Side-chain changes in a minibinder against a bacterial DUF2185 protein

The target is a bacterial DUF2185 domain-containing protein, with the sequence: MKYPFSEQQNTACIVCRHFMEGKRPALFVSHDDDGWWQFLCGDDNFEEDARIISIFEAFTLDETIGKLADLPCGCCAERETKDSEWSAFRAEE

The starting binder, which is the first template, has the sequence: GAHYYELSEVPLEGVELTPENVKKVLKRKGYTAFEKRGLGVMFQKDPDDPNHPRAVVAFKSGSLKVIATEDHIEENKKLLKEAFSQ

Structure prediction before any mutation:
């Protein structure tokens, strides 16, 4: 699948260490009000687990996040497993 | 090339890093605060170039970290240290 995000491939995003290292899938995604993306495993995401990589690197780790490329700013998406459909919703304030 | 981002601690001796103090100092320096679920508060200034983010994260723990590329991490740490020394 071609890179589907509107941001340049080298755009920074937030991930958890568990996702970056390939140990857990992305299960919680946030497209924040400021335009930043977060791709998180959704569990055990402590301060020391935060990492910054490019959106392209995140997409390479798990191309199924590309299904969320049209998720608007201020919205989140989650799924129970890597094989589950994404469920999108507006972020709580 | 590839951009190698770092999230690097800025140890600020003698400075109380409460959310209120951090917000006060950084807003005075032109940063805008954004809540980041699971992370804390991210402060951003001049976000026009996504390849060179100028961002600071204040974690709920009271830790303060700079987000920058390898080439700019030390410059951004210096700027942050100067902001809190004034």
């Amino acid at each position: 699948m071609k890179y589907p995000f509107s941001e340049q491939q080298n755009t920074a995003c937030i991930v958890c260490r568990h996702f970056m290292e390939g140990k857990r899938p992305a299960l919680f995604v946030s497209h924040d009000d400021d335009g930043w993306w977060q791709f998180l495993c959704g569990d055990d995401n402590f301060e020391e687990d935060a990492r910054i990589i490019s959106i392209f690197e995140a997409f390479t780790l798990d191309e199924t996040i590309g299904k969320l490329a049209d998720l608007p700013c201020g919205c989140c998406a989650e799924r129970e497993t890597k094989d589950s459909e994404w469920s999108a919703f507006r972020a709580e304030e | 090339g590839a951009h190698y981002y770092e999230l690097s601690e800025v140890p600020l001796e003698g400075v109380e890093l409460t959310p209120e103090n951090v917000k006060k100092v950084l807003k005075r320096k032109g940063y805008t605060a954004f809540e980041k679920r699971g992370l804390g508060v991210m402060f951003q200034k001049d976000p026009d170039d996504p390849n060179h983010p100028r961002a600071v994260v204040a974690f709920k723990s009271g830790s303060l970290k700079v987000i920058a590329t390898e080439d700019h991490i030390e410059e951004n740490k210096k700027l942050l240290k100067e902001a809190f020394s004034q």

However plausible they look, all structures and binding effects here are computed, not measured.

If the binder changes K36→M and I67→F are made, binding is predicted to be far poorer. In the template, K36 forms salt bridges with the target's D32 and D34, while I67 rests against the target's W36 and I52. Methionine cannot pair with acids, and phenylalanine may be too bulky for the space isoleucine fills. The mutant has no reliable modelled pose, so both explanations are inferences.

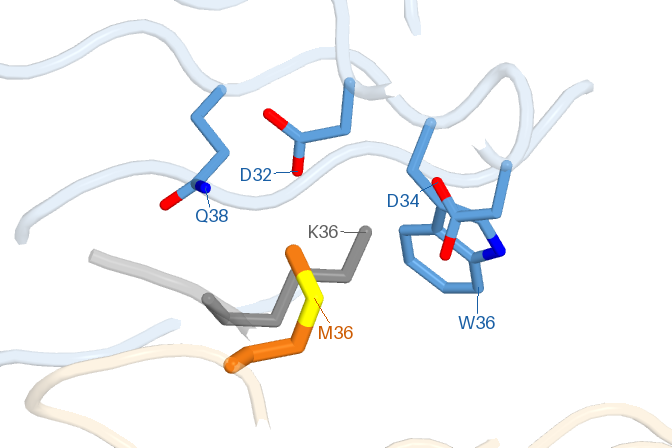
K36→M overlaid on the template's pose near D32, D34, W36 and Q38, with the old side chain gray, the new one orange and target residues blue. Only one of the repeated predictions is pictured each time, with dashes for its possible hydrogen bonds; some don't hold up in repeat predictions, and the text doesn't count them.

The predicted affinity of the F34→L, I67→T mutant sinks far below the template's. The binder's F34, a strand residue, lies against the target's D34. Leucine removes that ring, while threonine puts a smaller, polar group beside the target's nonpolar W36 and I52. Lost hydrophobic contact is a plausible cost, but no dependable pose emerges to show it.

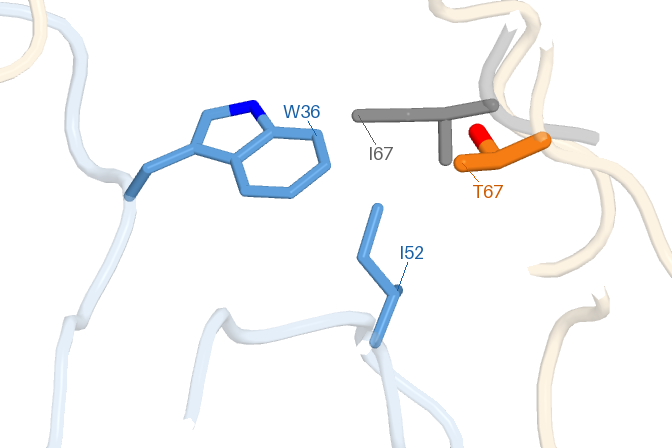
I67→T beside the target's W36 and I52.

The expectation is that M42→A with F59→W weakens binding. From neighboring binder strands, M42 reaches the target's I14 and W36, and F59 leans on its E47. Alanine is probably too short to cover the hydrophobic pair, and tryptophan needs more room than phenylalanine. This mutant's placement is also uncertain, and either change could be responsible.

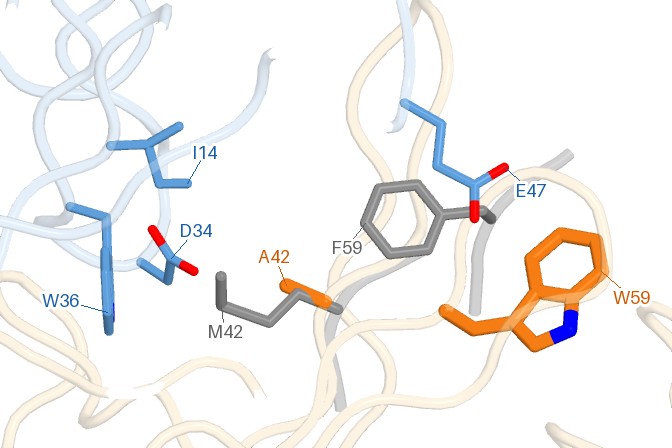
M42→A and F59→W overlaid on the template's pose, with the target's I14, D34, W36 and E47.

Versus the template, the F34→P, K36→N mutant is predicted to bind much worse. Both positions lie on the binder strand facing the target's D32 and D34. Asparagine lacks lysine's charge and reach, and proline, with no backbone NH, tends to disrupt strands. Either might explain why the mutant finds no convincing pose.

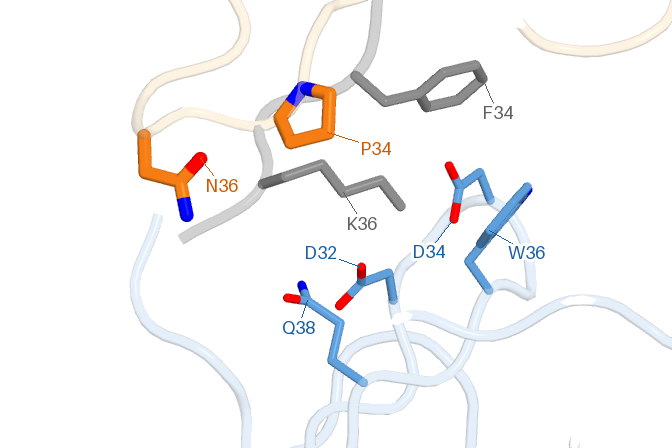
F34→P and K36→N overlaid on the template's pose near the target's D32, D34, W36 and Q38.

The G38→R, P50→K mutant shows much better predicted binding. Both changes fall in binder loops. G38 only grazes the target's N45, whereas arginine stretches across to its F28 and L40. P50 touches just the target's T11; lysine also lies against G35 and W36, makes a backbone-to-backbone hydrogen bond with A12, and bonds to the backbone of D34. Nearby, the binder's P53 now meets the target's W36 as I67 leaves it, and N51 trades a bond to the target's N10 for one to the T11 backbone. The binder's K65 also gains a bond to the target's E47 backbone.

Long basic side chains can offer both a nonpolar stem and a polar tip, and replacing proline frees a backbone NH. The gain cannot be divided between the changes, and both enter the new template.

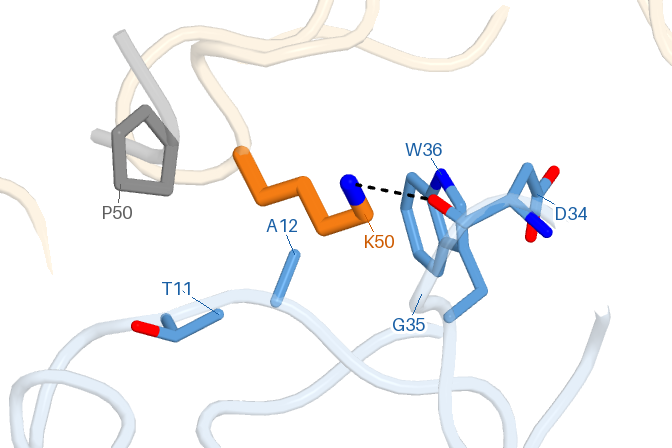
P50→K among the target's T11, A12, D34, G35 and W36.

If L7→K and S61→R are made, binding is likely to be far poorer. L7, on the binder's first strand, touches the target's A50, and S61, in a loop, hydrogen-bonds to its E47. Lysine brings charge to a nonpolar contact. Arginine might seem a natural partner for glutamate, but could be too long for a place where serine already reaches. Without a trustworthy pose, neither idea can be checked.

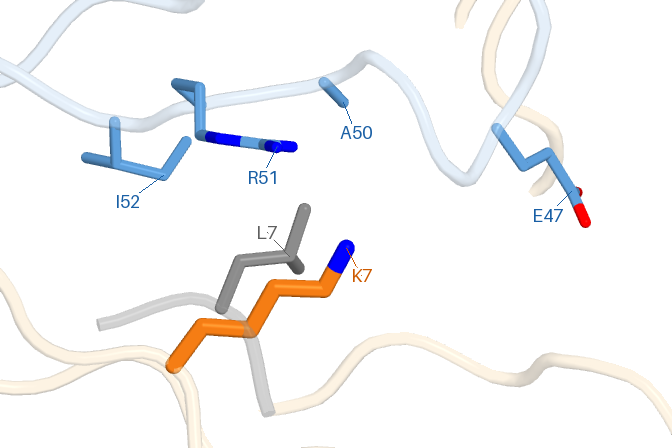
L7→K near the target's E47, A50, R51 and I52.

With R37→A and K65→E, affinity probably falls below the template's. The binder's R37 only brushes the target's E92, and alanine makes no lasting contact. K65 bonds to the backbone of the target's E47, whereas glutamate sets one negative charge beside another. The binder's L39 gains contact with the target's F46, but N51 loses its bond to the T11 backbone. Repulsion is a reasonable explanation, although both changes remove a positive charge facing an acidic target.

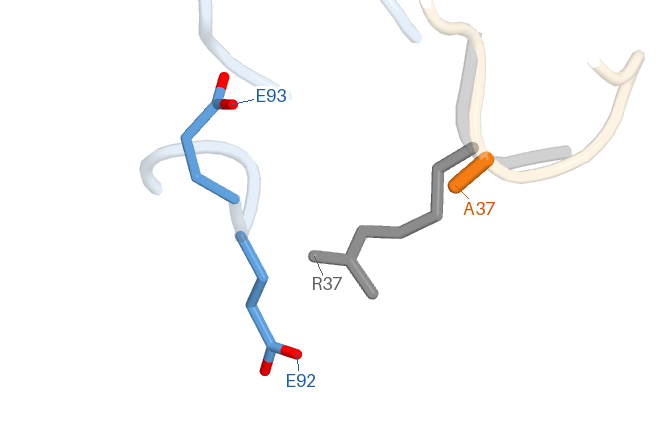
R37→A near the target's E92 and E93.

The calculations suggest that L7→I with K36→R leaves binding about unchanged. Isoleucine keeps the contact with the target's A50 and extends it to R51 and I52. Arginine preserves the salt bridges to the target's D32 and D34 and also lies against I14, W36 and Q38. Both changes conserve the original chemistry, which may be why they are tolerated, but the added contacts bring no clear benefit and neither change is kept.

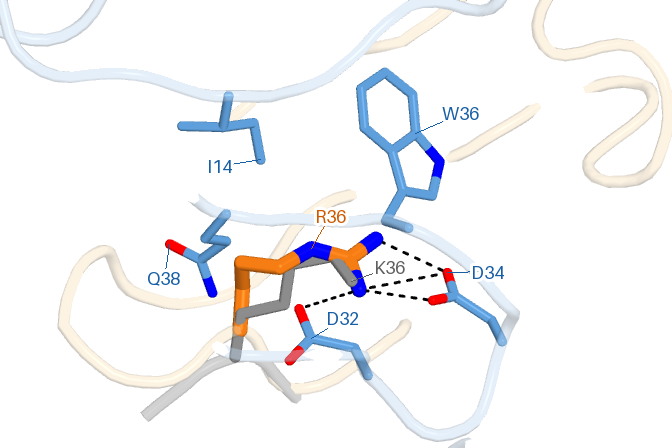
K36→R with the target's I14, D32, D34, W36 and Q38.

Compared with the template, the R37→H, K50→Y mutant is expected to bind far worse. Histidine loses the faint touch on the target's E92. Tyrosine holds none of lysine's contacts with the target's T11, A12, D34, G35 and W36, and the neighboring binder residues N51 and P53 lose their hold on the T11 backbone and W36. The extent of this loss suggests that the loop needs a slender, flexible residue at position 50, though histidine may contribute.

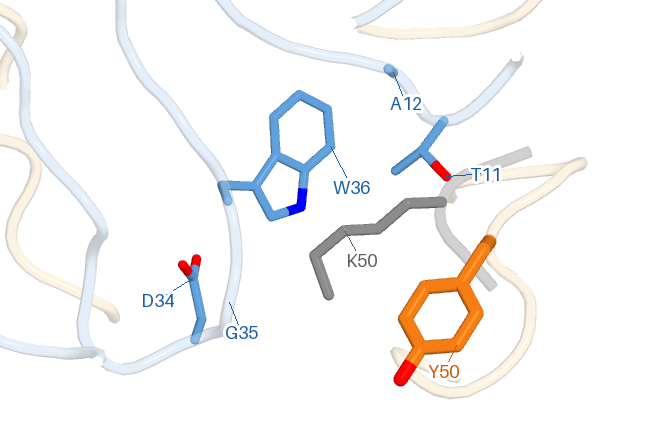
K50→Y with the target's T11, A12, D34, G35 and W36.

The L7→Y, P53→M mutant shows much poorer computed binding. Locally, little seems amiss: tyrosine touches the target's A50 and I52, and methionine meets its W36 as proline does. However, the binder's Y5 loses its hydrogen bond to the target's N10 backbone and its contacts with I53 and S54. A large ring two positions along the strand may displace Y5, or removing proline may loosen the loop around position 53.

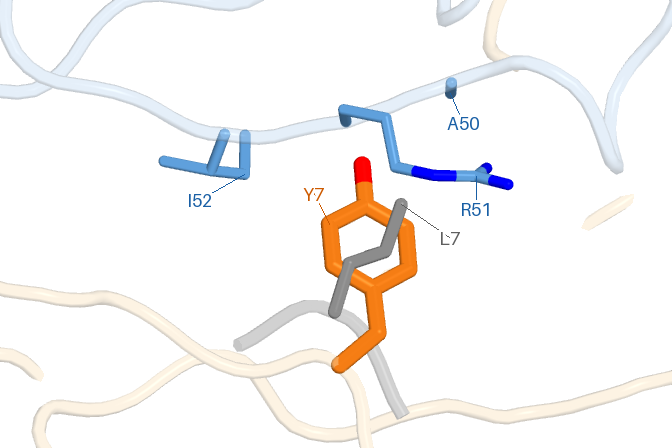
L7→Y against the target's A50, R51 and I52.

If L7→W and N51→S are made, binding is likely to be poorer. Tryptophan touches the target's A50 and I52. In the binder loop, N51 hydrogen-bonds to the target's Q8 and T11, while serine bonds to Q8 and N10. The contacts do not clearly explain the decline, although both mutants with an aromatic ring at position 7 fare badly.

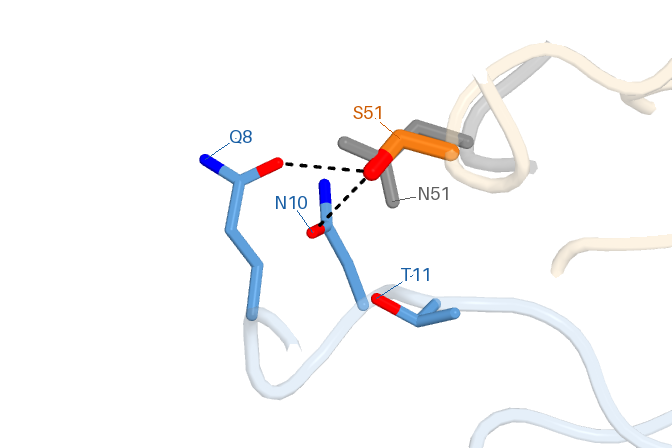
N51→S beside the target's Q8, N10 and T11.

The modelled affinity of the K36→Q, S63→A mutant drops far below the template's. Glutamine still touches the target's D32 and hydrogen-bonds to D34, but the salt bridges are gone. Alanine lacks the hydroxyl through which the binder's S63 bonds to the target's E47, and the binder's K65 and N51 also lose their bonds to the target backbone. Weakening the grip on both acidic sites at once probably accounts for the result.

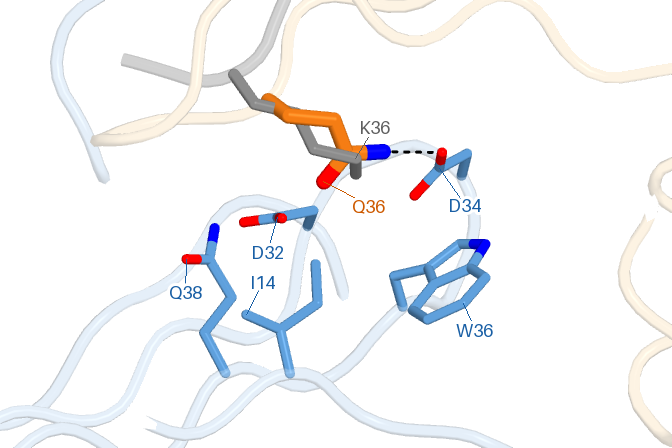
K36→Q with the target's I14, D32, D34, W36 and Q38.

The prediction is that E6→A with K65→L greatly weakens binding. The binder's E6 has only a glancing contact with the target's I52, which alanine loses. Leucine cannot replace lysine's hydrogen bond to the target's E47 backbone and hardly reaches I52. The whole binder shifts, separating its L7, Q44 and N51 from the target's A50, W36 and Q8, respectively. K65 may therefore help hold the binder in register, though its change is not tested alone.

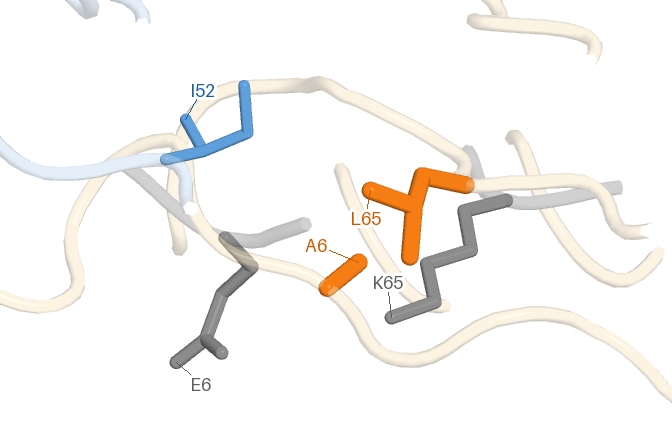
E6→A and K65→L near the target's I52, with the template binder overlaid on the new pose.

Versus the template, the L7→I, F34→T mutant is predicted to bind about equally well. Isoleucine again spans the target's A50, R51 and I52, and threonine touches its D34 as phenylalanine does. Binder position 34 thus appears not to require a ring, and threonine's branched side chain suits a strand. The template stays as it is.

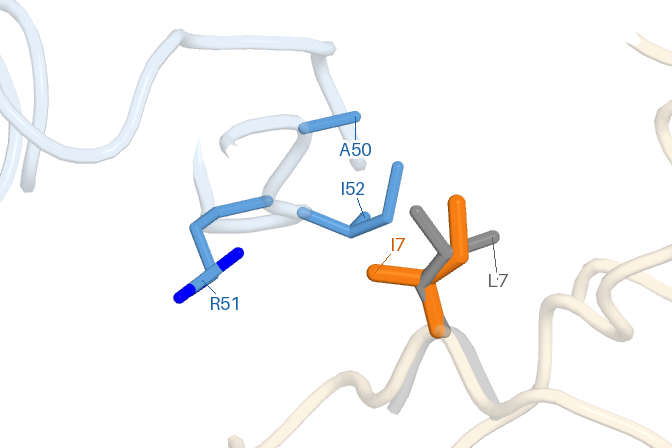
L7→I against the target's A50, R51 and I52.

The L7→I, N51→V mutant shows better predicted binding. Isoleucine makes the same wider contact with the target's A50, R51 and I52. Valine gives up asparagine's hydrogen bonds to the target's Q8 and T11 and simply rests against Q8, while the binder's R38 gains contact with the target's F46. Exposed hydrogen bonds compete with water and may be worth little here. Since the other L7→I mutants are neutral, valine may be what tips the balance, but no mutant isolates it. Both changes pass into the template.

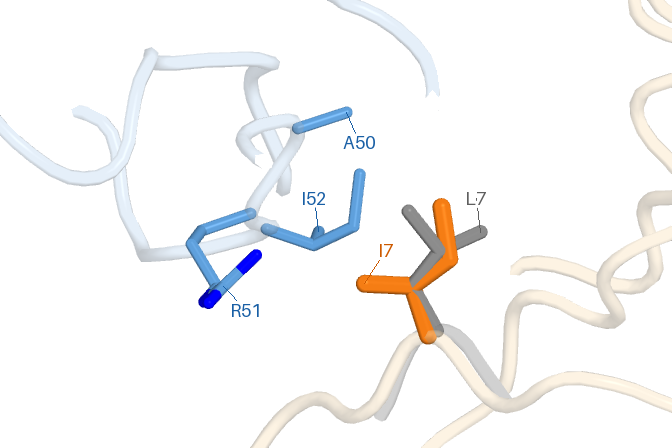
L7→I in the mutant also carrying N51→V, with the target's A50, R51 and I52 drawn.

If Y5→R and L39→Q are made, binding is expected to be poorer. The binder's Y5 bonds to the target's N10 backbone and lies across T11, A12, I52, I53 and S54. Arginine keeps that bond and adds another to N10, but loses T11, I53 and S54. Glutamine turns the marginal contacts of L39 into a touch on the target's I14 and a hydrogen bond to Q38, while the binder's R38 slips from the target's F46 to L40. The new polar bonds apparently do not repay the lost packing.

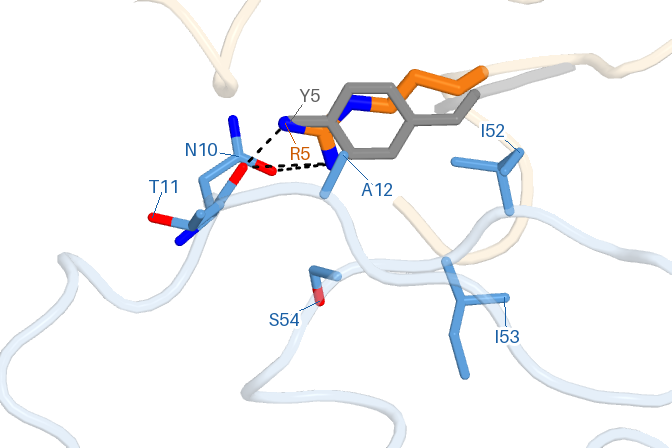
Y5→R with the target's N10, T11, A12, I52, I53 and S54.

The best design overall carries L7→I, G38→R, P50→K and N51→V. It has a confidently modelled interface and is predicted to bind far better than the starting binder.

Its sequence is: GAHYYEISEVPLEGVELTPENVKKVLKRKGYTAFEKRRLGVMFQKDPDDKVHPRAVVAFKSGSLKVIATEDHIEENKKLLKEAFSQ

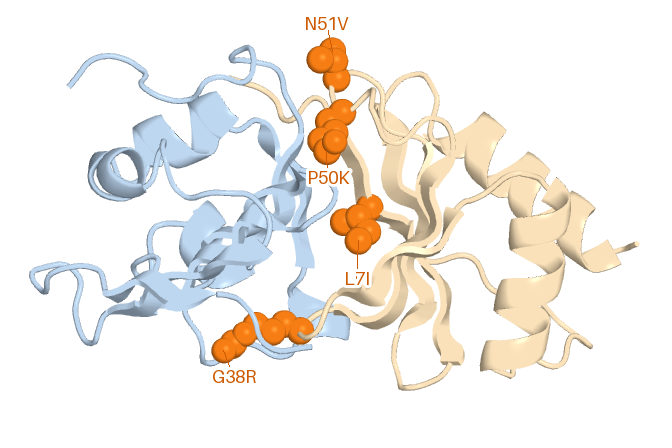
The final complex, with the target pale blue, the binder pale orange and the side chains that differ from the start as orange spheres.

The predictions favor a binder that answers this target's acidic sites with positive charges and hydrogen-bond donors. Binder position 36 suits lysine or arginine, opposite the target's D32 and D34, with Q44 bonding to D34 and W36 alongside. The target's E47 is held by the binder's small S61 and S63 hydroxyls, the F59 ring and K65. Long basic residues suit the loops: R38 lies on the target's F28 and F46, and K50 runs between its T11 and W36.

For packing, the predictions favor tyrosine at binder position 5 and a branched aliphatic residue at 7, over the target's A50 to S54 strand. The binder's M42 and P53 cover the target's W36, I67 covers I52, and valine at 51 fits against Q8. Position 34 can accept threonine in place of phenylalanine.

With the caution that every change is tested in a pair, the predictions argue against removing the positive charge at binder position 36 or 65, placing an acid beside the target's E47, altering the serines that bond to it, shrinking M42, replacing I67, or putting aromatic rings at binder position 7 or 50.